The target was a ribonuclease H from Lactobacillaceae: MAQKYYAVRKGKKPGIYRTWPETQNQVSGFSGAQYKSFATAAEANAFMKGQTAVKPTTKRRQATQPTTSPADADITVYTDGGSRNTGNVAGGHVRAEDKAAWAYRIELPDRVEKGSDGEFGATNNRMEIMAFQNALQHLVDLGVTDQKICFVLDSRYVLNAVTQGWLAGWKRRGWKRSAGPLANAELWQEVDRLLPQFAHLSYQWTKGHATNQGNVFVDHLLNETMDRMSGGSQTQMKAPVTPQTKATTTPKHGQTTAQSVADLSRSLQDFPFLDN

The starting design was a 73-residue minibinder: DIKARIRALKKLLKELKAEMKEAKKKYKRAVALGGGEGARAAFKAYDKMEELQQMIQGVEDILKEAEAELAAQ

In silico complex, binder last:
């Protein structure tokens, strides 16, 4: 008989046991018991450390209805993110001066609202989360969280995070992946705070912006935002040069140059997605 | 049942890795094209690769949880 380590994370007496009868005593009759067997004590200990023994089984339900069409919703929301990460595709090396932006369009029964803002040195995935988070926050501010709201997303990453239990898993692990740090953990924490406030969220995935006017709109808007970011000090445009008070902090630039193209060619060898 | 879910997650993971392979090919072609058009195409391919990497990681995490659940039965 192979030796096993039975880790009881949630049970009458949490701990690691060496036999099934001992384990059964801890989980039999315990609502929401969580336990697992392993071949090694190290694996069992890792299982025990990955969790608190706090909640048996009530998982946070995300308000998700992936099949609800926009036609059935009171409010339709389009979100998008974009980035101009010059030449820097190897290793996910975003340059500090690279432009990125997010945008949303909210179609209310009586009007359309929009929002957009930019960030230097950010990835496209970060902007997709920002667009979603800021749209959620704006809907809360409008006081419409009890209405039927459909998000039209073209990010499979955001869609899966909020519909496939990834967000709940990250929360259980203290905002980490099972095998390392979670990118954009602070944004995902904010999304987790906002989502429970909504009574009737649904999601529709759309492929690309070419046929969806709402996604074309947000793609235009986020590009306008990037065009205005600090690099809006555009070379010398109009010259009344009274004090240039840029929106905020200093960074400028963010264009693809011949040098950026050369860096692209070289970085294929350092690209992390190509390393085995 | 949990075994069926594990099979479905493994299939999805294989599909995502195939998509990643295609995205890498598009990236290489865009770099070879060069110029402003090549750079723009390379940025799009890279953004797709970043999304796919995050999706692969998310599916791997869920698959690991499902496999752990099966092993505890």
């Amino acid at each position: 008989m192979a030796q096993k380590y039975y880790a009881v994370r949630k049970g009458k007496k949490p701990g690691i046991y060496r036999t099934w009868p001992e384990t059964q005593n801890q989980v039999s009759g315990f609502s929401g018991a969580q336990y697992k067997s392993f071949a090694t004590a190290a694996e069992a200990n890792a299982f025990m450390k990955g969790q608190t023994a706090v909640k048996p089984t009530t998982k946070r339900r995300q308000a998700t209805q992936p099949t609800t069409s926009p036609a059935d919703a009171d409010i339709t929301v389009y979100t998008d993110g974009g980035s101009r990460n010059t030449g820097n595709v190897a290793g996910g090396h975003v340059r500090a001066e690279d432009k990125a932006a997010w945008a949303y369009r909210i179609e209310l029964p009586d009007r359309v609202e929009k929002g957009s803002d930019g960030e230097f040195g950010a990835t496209n995935n970060r902007m997709e989360i920002m667009a979603f988070q800021n749209a959620l926050q704006h809907l809360v501010d409008l006081g419409v969280t009890d209405q039927k709201i459909c998000f039209v997303l073209d990010s499979r990453y955001v869609l899966n995070a909020v519909t496939q239990g990834w967000l709940a898993g990250w929360k259980r692990r203290g905002w980490k992946r099972s095998a390392g740090p979670l990118a954009n953990a602070e944004l995902w924490q904010e999304v987790d705070r906002l989502l429970p406030q909504f009574a009737h969220l649904s999601y529709q995935w759309t492929k690309g912006h070419a046929t969806n006017q709402g996604n074309v709109f947000v793609d235009h808007l986020l590009n306008e935002t990037m065009d205005r970011m600090s690099g809006g000090s555009q070379t010398q445009m109009k010259a009344p040069v009274t004090p240039q008070t840029k929106a905020t902090t200093t960074p400028k630039h963010g264009q693809t140059t011949a040098q950026s193209v050369a860096d692209l060619s070289r970085s294929l060898q350092d690209f992390p997605f190509l390393d085995n | 049942d949990i075994k069926a879910r594990i099979r479905a997650l493994k299939k999805l993971l294989k599909e995502l890795k195939a998509e990643m392979k295609e995205a890498k090919k598009k990236y290489k072609r865009a770099v070879a094209l060069g110029g402003g058009e090549g750079a723009r195409a390379a940025f799009k391919a890279y953004d797709k690769m970043e999304e796919l990497q995050q999706m692969i990681q998310g599916v791997e995490d869920i698959l690991k949880e499902a496999e752990a659940e099966l092993a505890a039965q």

The binder met the site mainly through its second helix. Near one end, binder F43 and D47 lay against target residues N85, T86 and N124. In the middle, binder M55 sat among the helical target residues R156, Y157 and W166, and farther along, binder D61 and E65 met target S178, R172 and R173. From the first helix, E19 reached target R156. All structures and effects described here came from computational prediction, and none was measured. Each mutant was built on the current lead, the best design so far, and compared with it.

G34Y+E51Q was predicted to make the binder far looser than the starting design. Binder G34 lay in a loop with no steady target contact, while E51 had hydrogen-bonded to the backbone of target R156. The mutant could not be placed reliably on the target. Losing a flexible loop glycine or a negative charge near the arginine could each have been responsible.

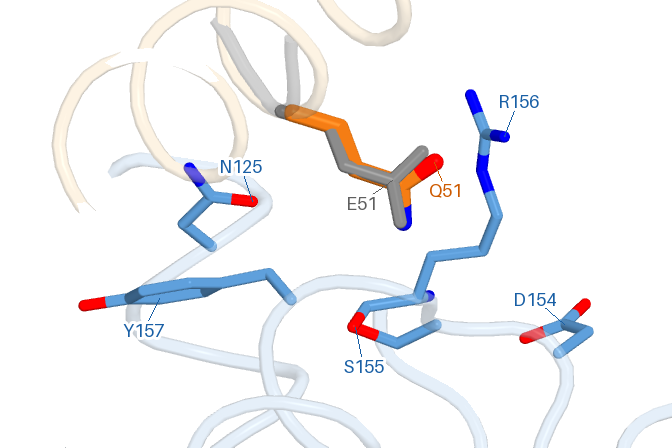
E51Q is laid onto the earlier pose near target S155, R156 and Y157, with the old side chain gray, the new one orange and target residues blue. In every panel, a dashed line is a polar contact in that particular model; the text counts only contacts that most of the models share.

Relative to the current lead, A39S+E50P was predicted to bind worse. Binder E50 had hydrogen-bonded to target T123 and made a backbone hydrogen bond with N125, whereas proline only grazed N125. Binder position 39 lost a marginal contact with target V261. Proline lacks an amide hydrogen and distorts helices, making it the likelier culprit, although it was not tested alone.

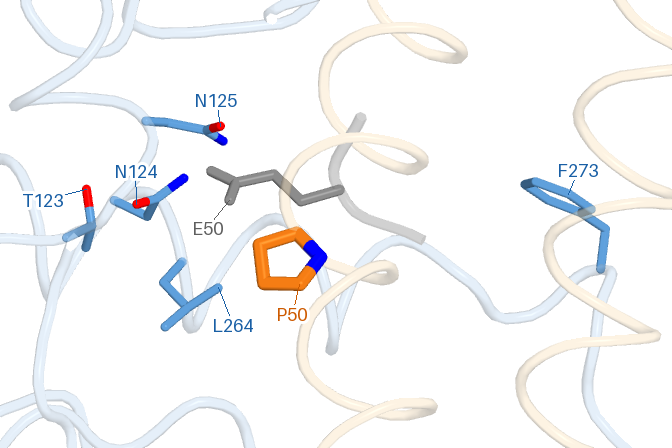
E50P is shown with target T123, N124 and N125.

The change G58F was made to the binder, and the predicted outcome was a decline in binding. Glycine had only brushed target W166, while phenylalanine rested against W166 and W170. However, the binder shifted, separating its D61 from target S178 and breaking the salt bridge from its E65 to target R172. The ring apparently gained its contacts at the expense of nearby polar ones.

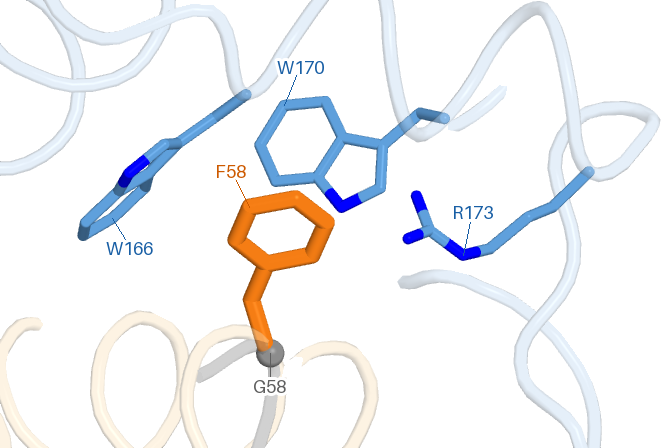
G58F is shown with target W166, W170 and R173, with the old binder laid onto the new pose.

The Q54W mutant, modelled in complex with the target, seemed no different as a binder. Glutamine had leaned on target Y157, and tryptophan reached N125 and A183 as well. There was evidently room for a large ring, but no clear reward for it, and the starting design remained the current lead.

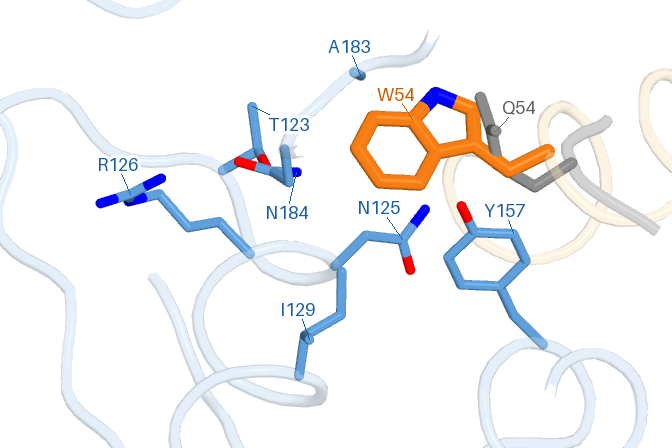
Q54W is shown with target N125, Y157 and A183.

E50L+D61Y was computed to make the binder much looser. Binder E50 and D61 had hydrogen-bonded to target T123 and S178, respectively, and the mutant had no dependable bound arrangement. Leucine cannot form side-chain hydrogen bonds, and tyrosine is bulkier than aspartate and uncharged, so either might have been a poor match for its polar surroundings.

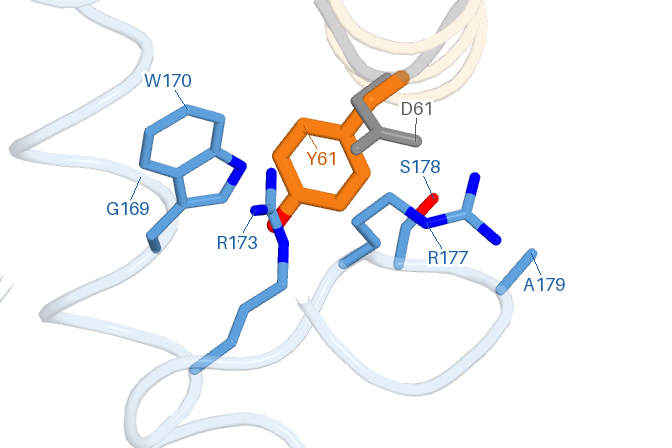
D61Y is laid onto the earlier pose near target R173, R177 and S178.

Compared with the current lead, E15D+I62M was predicted to bind better. Binder position 15 had no steady target contact before or after. At position 62, isoleucine had touched target W166, and methionine lay against both G165 and W166. A longer, unbranched side chain may have followed this surface more closely, though a contribution from E15D could not be excluded. Both changes were carried forward.

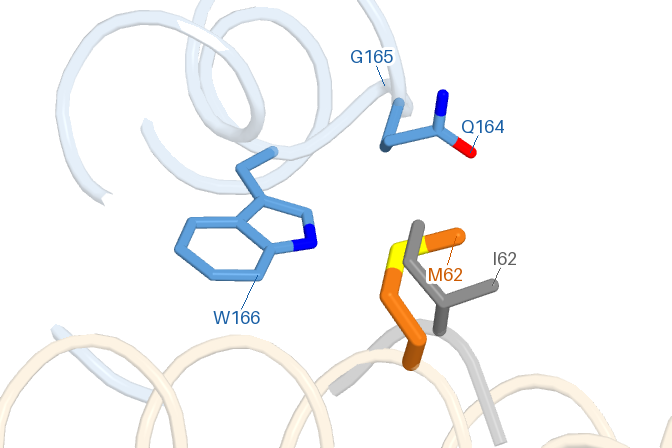
I62M is shown with target Q164, G165 and W166.

When E19G was introduced, the predicted result was a steep decline in binding. Binder E19 had formed a salt bridge with target R156, whereas glycine merely skimmed F271 in a shifted complex. A new contact between binder L52 and target F271 did not compensate, nor did the separation of binder K48 from the like-charged R156. The lost bridge was a plausible cause, perhaps compounded by glycine's tendency to destabilize helices.

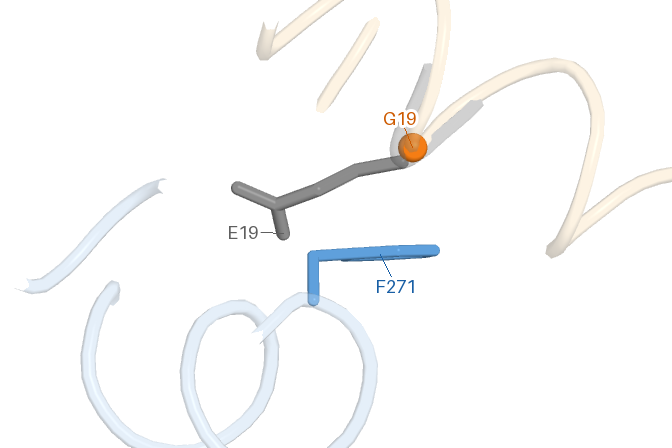
E19G is shown with target F271, with the old binder laid onto the new pose.

Modelled with the target, E19Y+F43Y appeared to be a weaker binder. Binder Y19 lay against target L268 instead of pairing with R156. Binder Y43 kept its contacts with target N85 and T86, hydrogen-bonded to their backbones and reached V89. Meanwhile the binder moved, and its M55 lost touch with target Y157. Together with E19G, this suggested that the salt bridge mattered, but the effect of F43Y alone remained unknown.

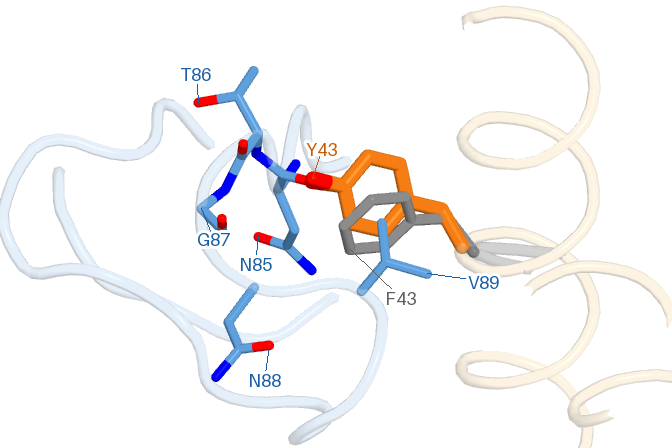
F43Y is shown with target N85, T86 and V89, with the old binder laid onto the new pose.

L12Q was predicted to make the binder tighter than the current lead. Neither leucine nor glutamine at this first-helix position made steady contact with the target, so the contacts did not explain the gain. The change was kept alongside E15D and I62M.

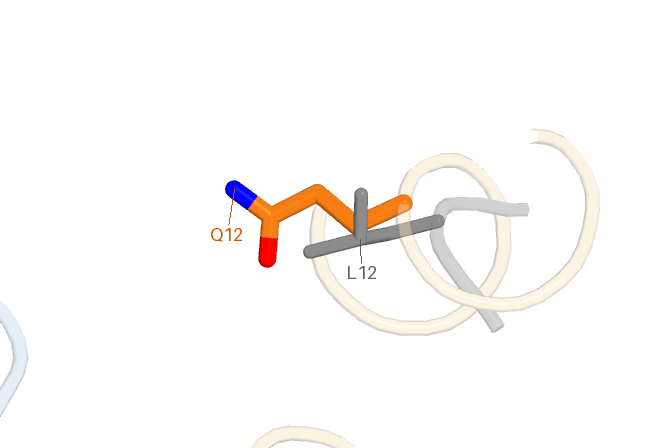
L12Q is shown with no target residue close enough to be drawn.

Against this current lead, M62F was computed to bind worse. Phenylalanine kept the contact with target W166, gave up G165 and touched G169 and R173, while binder V59 also reached W166. The rigid ring may have fitted less well than flexible methionine. As at position 58, touching more of the target did not ensure a better prediction.

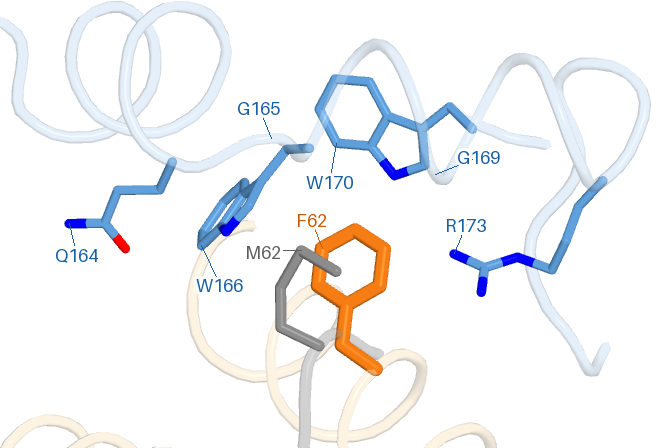
M62F is shown with target G165, W166, G169 and R173.

The changes Q53H+D61Y were made together, and predicted binding declined sharply. In the current lead, binder Q53 rested on target F271, while binder D61 formed salt bridges with target R173 and R177 and hydrogen-bonded to S178. No trustworthy complex emerged for the mutant. Both mutants containing D61Y had now fared very poorly, which suggested that this arginine-rich patch preferred a small acid, although neither isolated the change.

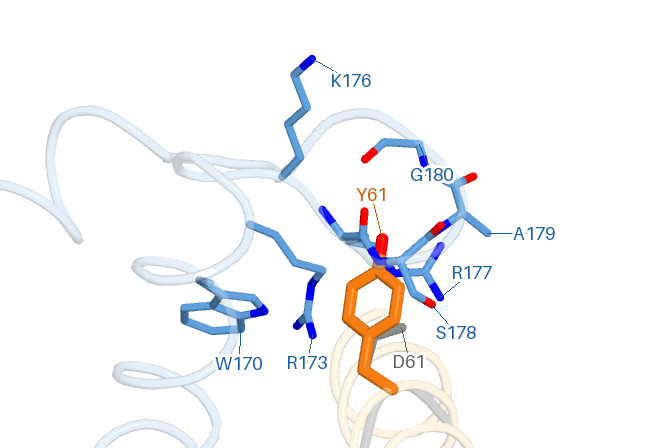
D61Y is laid onto the earlier pose beside target W170, R173, R177 and S178.

The M55D mutant seemed a far weaker binder when modelled, and its position on the target was uncertain. Methionine had nestled among target R156, Y157 and W166. Aspartate is short and costly to strip of water, so it probably could not replace a nonpolar chain against aromatic rings, even with an arginine nearby.

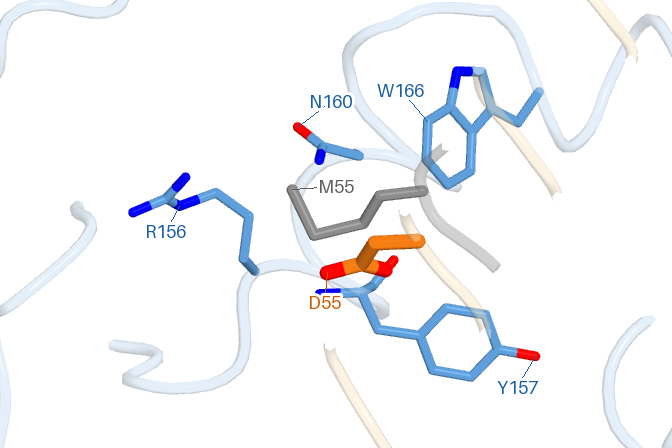
M55D is shown with target R156, Y157, N160 and W166.

Y46E was predicted to tighten binding. Tyrosine had lain against target G92 and F271, whereas glutamate lay against H93. The binder resettled, so that its F43 gained contacts with target S83, R84 and H93, while its M20 and M49 left F271. The benefit may have come from this closer seating around F43 as much as from the glutamate itself. The mutant became the current lead.

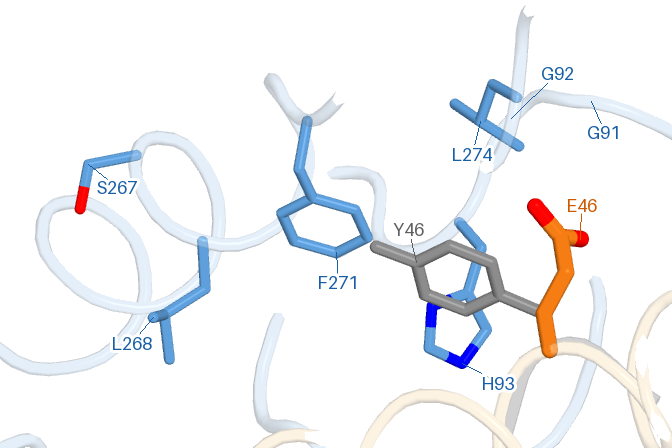
Y46E is shown with target G92, H93 and F271.

Relative to the current lead, D47N was predicted to bind about the same. Aspartate had hydrogen-bonded to target S83 and H93, while asparagine retained only the contact with N124. Binder F43 and E46 also lost H93, but binder Y27 and E50 gained target L274 and L268, respectively. These gains and losses may have balanced, and D47 was retained.

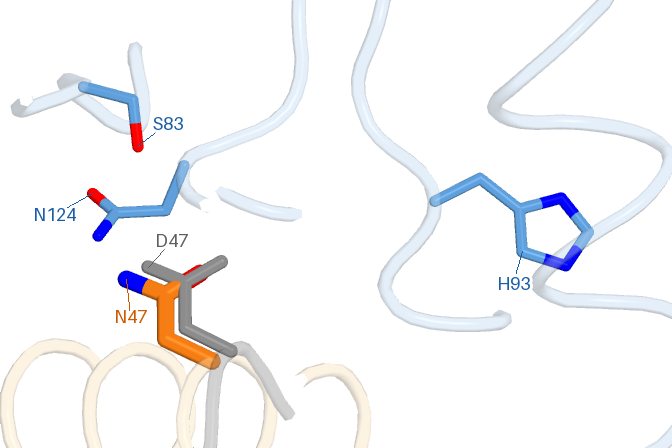
D47N is shown with target S83, H93 and N124.

With Q54E+Q57Y, the predicted outcome was an improvement in binding. Binder E54 still touched target Y157 but sat near the like-charged D263, and binder Y57 lay along target R177 without glutamine's hydrogen bond. The binder shifted, and its E50 gained a backbone hydrogen bond with target N125, while some other contacts lapsed. Aromatic rings often pair favorably with arginine, which offered one explanation, but neither change could be credited alone. Both were carried forward.

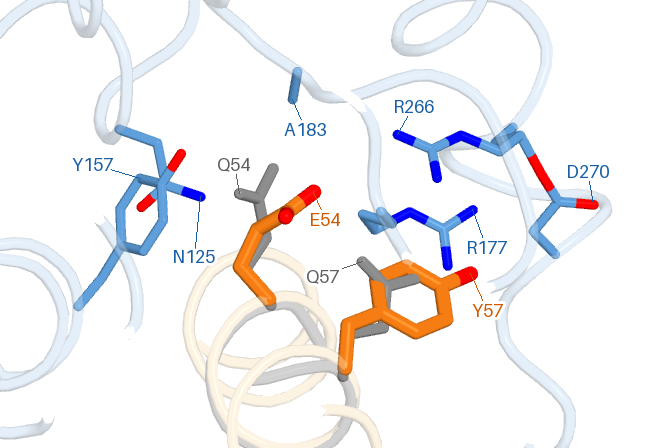
Q54E+Q57Y is shown with target N125, Y157 and R177, with the old binder laid onto the new pose.

In its modelled complex, R40Q seemed neither stronger nor weaker as a binder. Arginine had made only glancing contact with target N85 and N88, and glutamine hydrogen-bonded to the N85 backbone as the binder shifted. Such a bond may have done little more than replace one to water. The change was not kept.

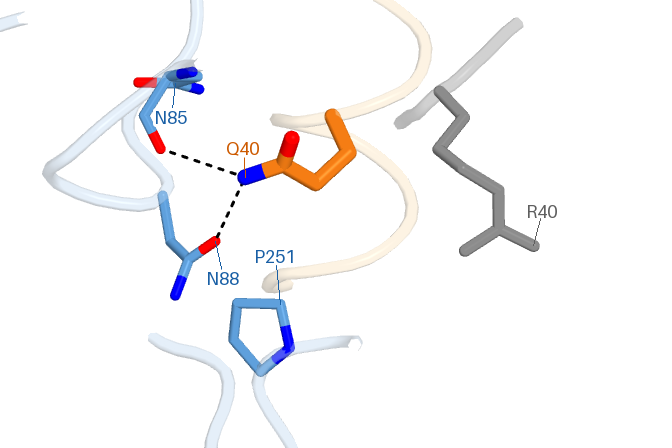
R40Q is shown with target N85, N88 and P251.

The best design overall carried L12Q+E15D+Y46E+Q54E+Q57Y+I62M. It had a confidently modelled interface and was predicted to bind far better than the start.

Its sequence was: DIKARIRALKKQLKDLKAEMKEAKKKYKRAVALGGGEGARAAFKAEDKMEELQEMIYGVEDMLKEAEAELAAQ

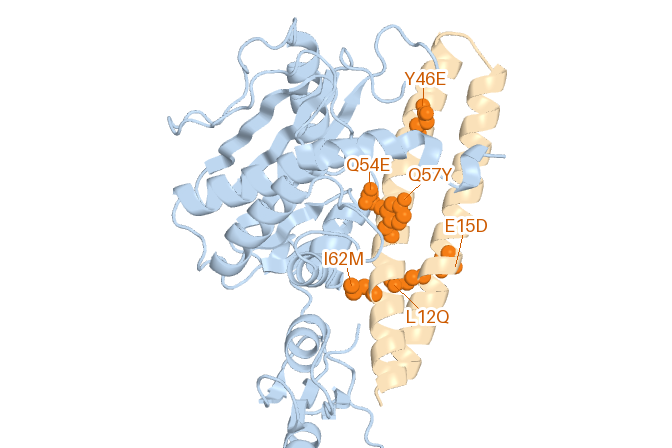
The whole final complex is shown with the target pale blue, the binder pale orange and the side chains that differ from the start as orange spheres.

Taken together, the predictions favored a binder with flexible nonpolar side chains around target W166 and acids facing the target's arginines. Methionine suited binder positions 55 and 62, with little bulk between them at 58. Glutamate suited position 19, opposite target R156, while binder D61 and E65 served the patch formed by target R172, R173 and S178. Binder E50 and E51 supplied polar contacts with target N125 and R156. The evidence for E50, E51 and D61 came only from paired changes, and E65 was never varied.

Toward the target's H93 loop, the predictions favored glutamate over tyrosine at binder position 46, with F43 seated against target S83, R84, N85 and H93. They also favored binder E54 and Y57 as a pair, against target Y157 and R177, and glutamine at position 12, away from the interface. Positions 40 and 47 tolerated the amides tried. The predictions argued against aspartate at 55, phenylalanine at 58 or 62, and loss of the acid at 19, and, less directly, against proline or leucine at 50 and tyrosine at 61.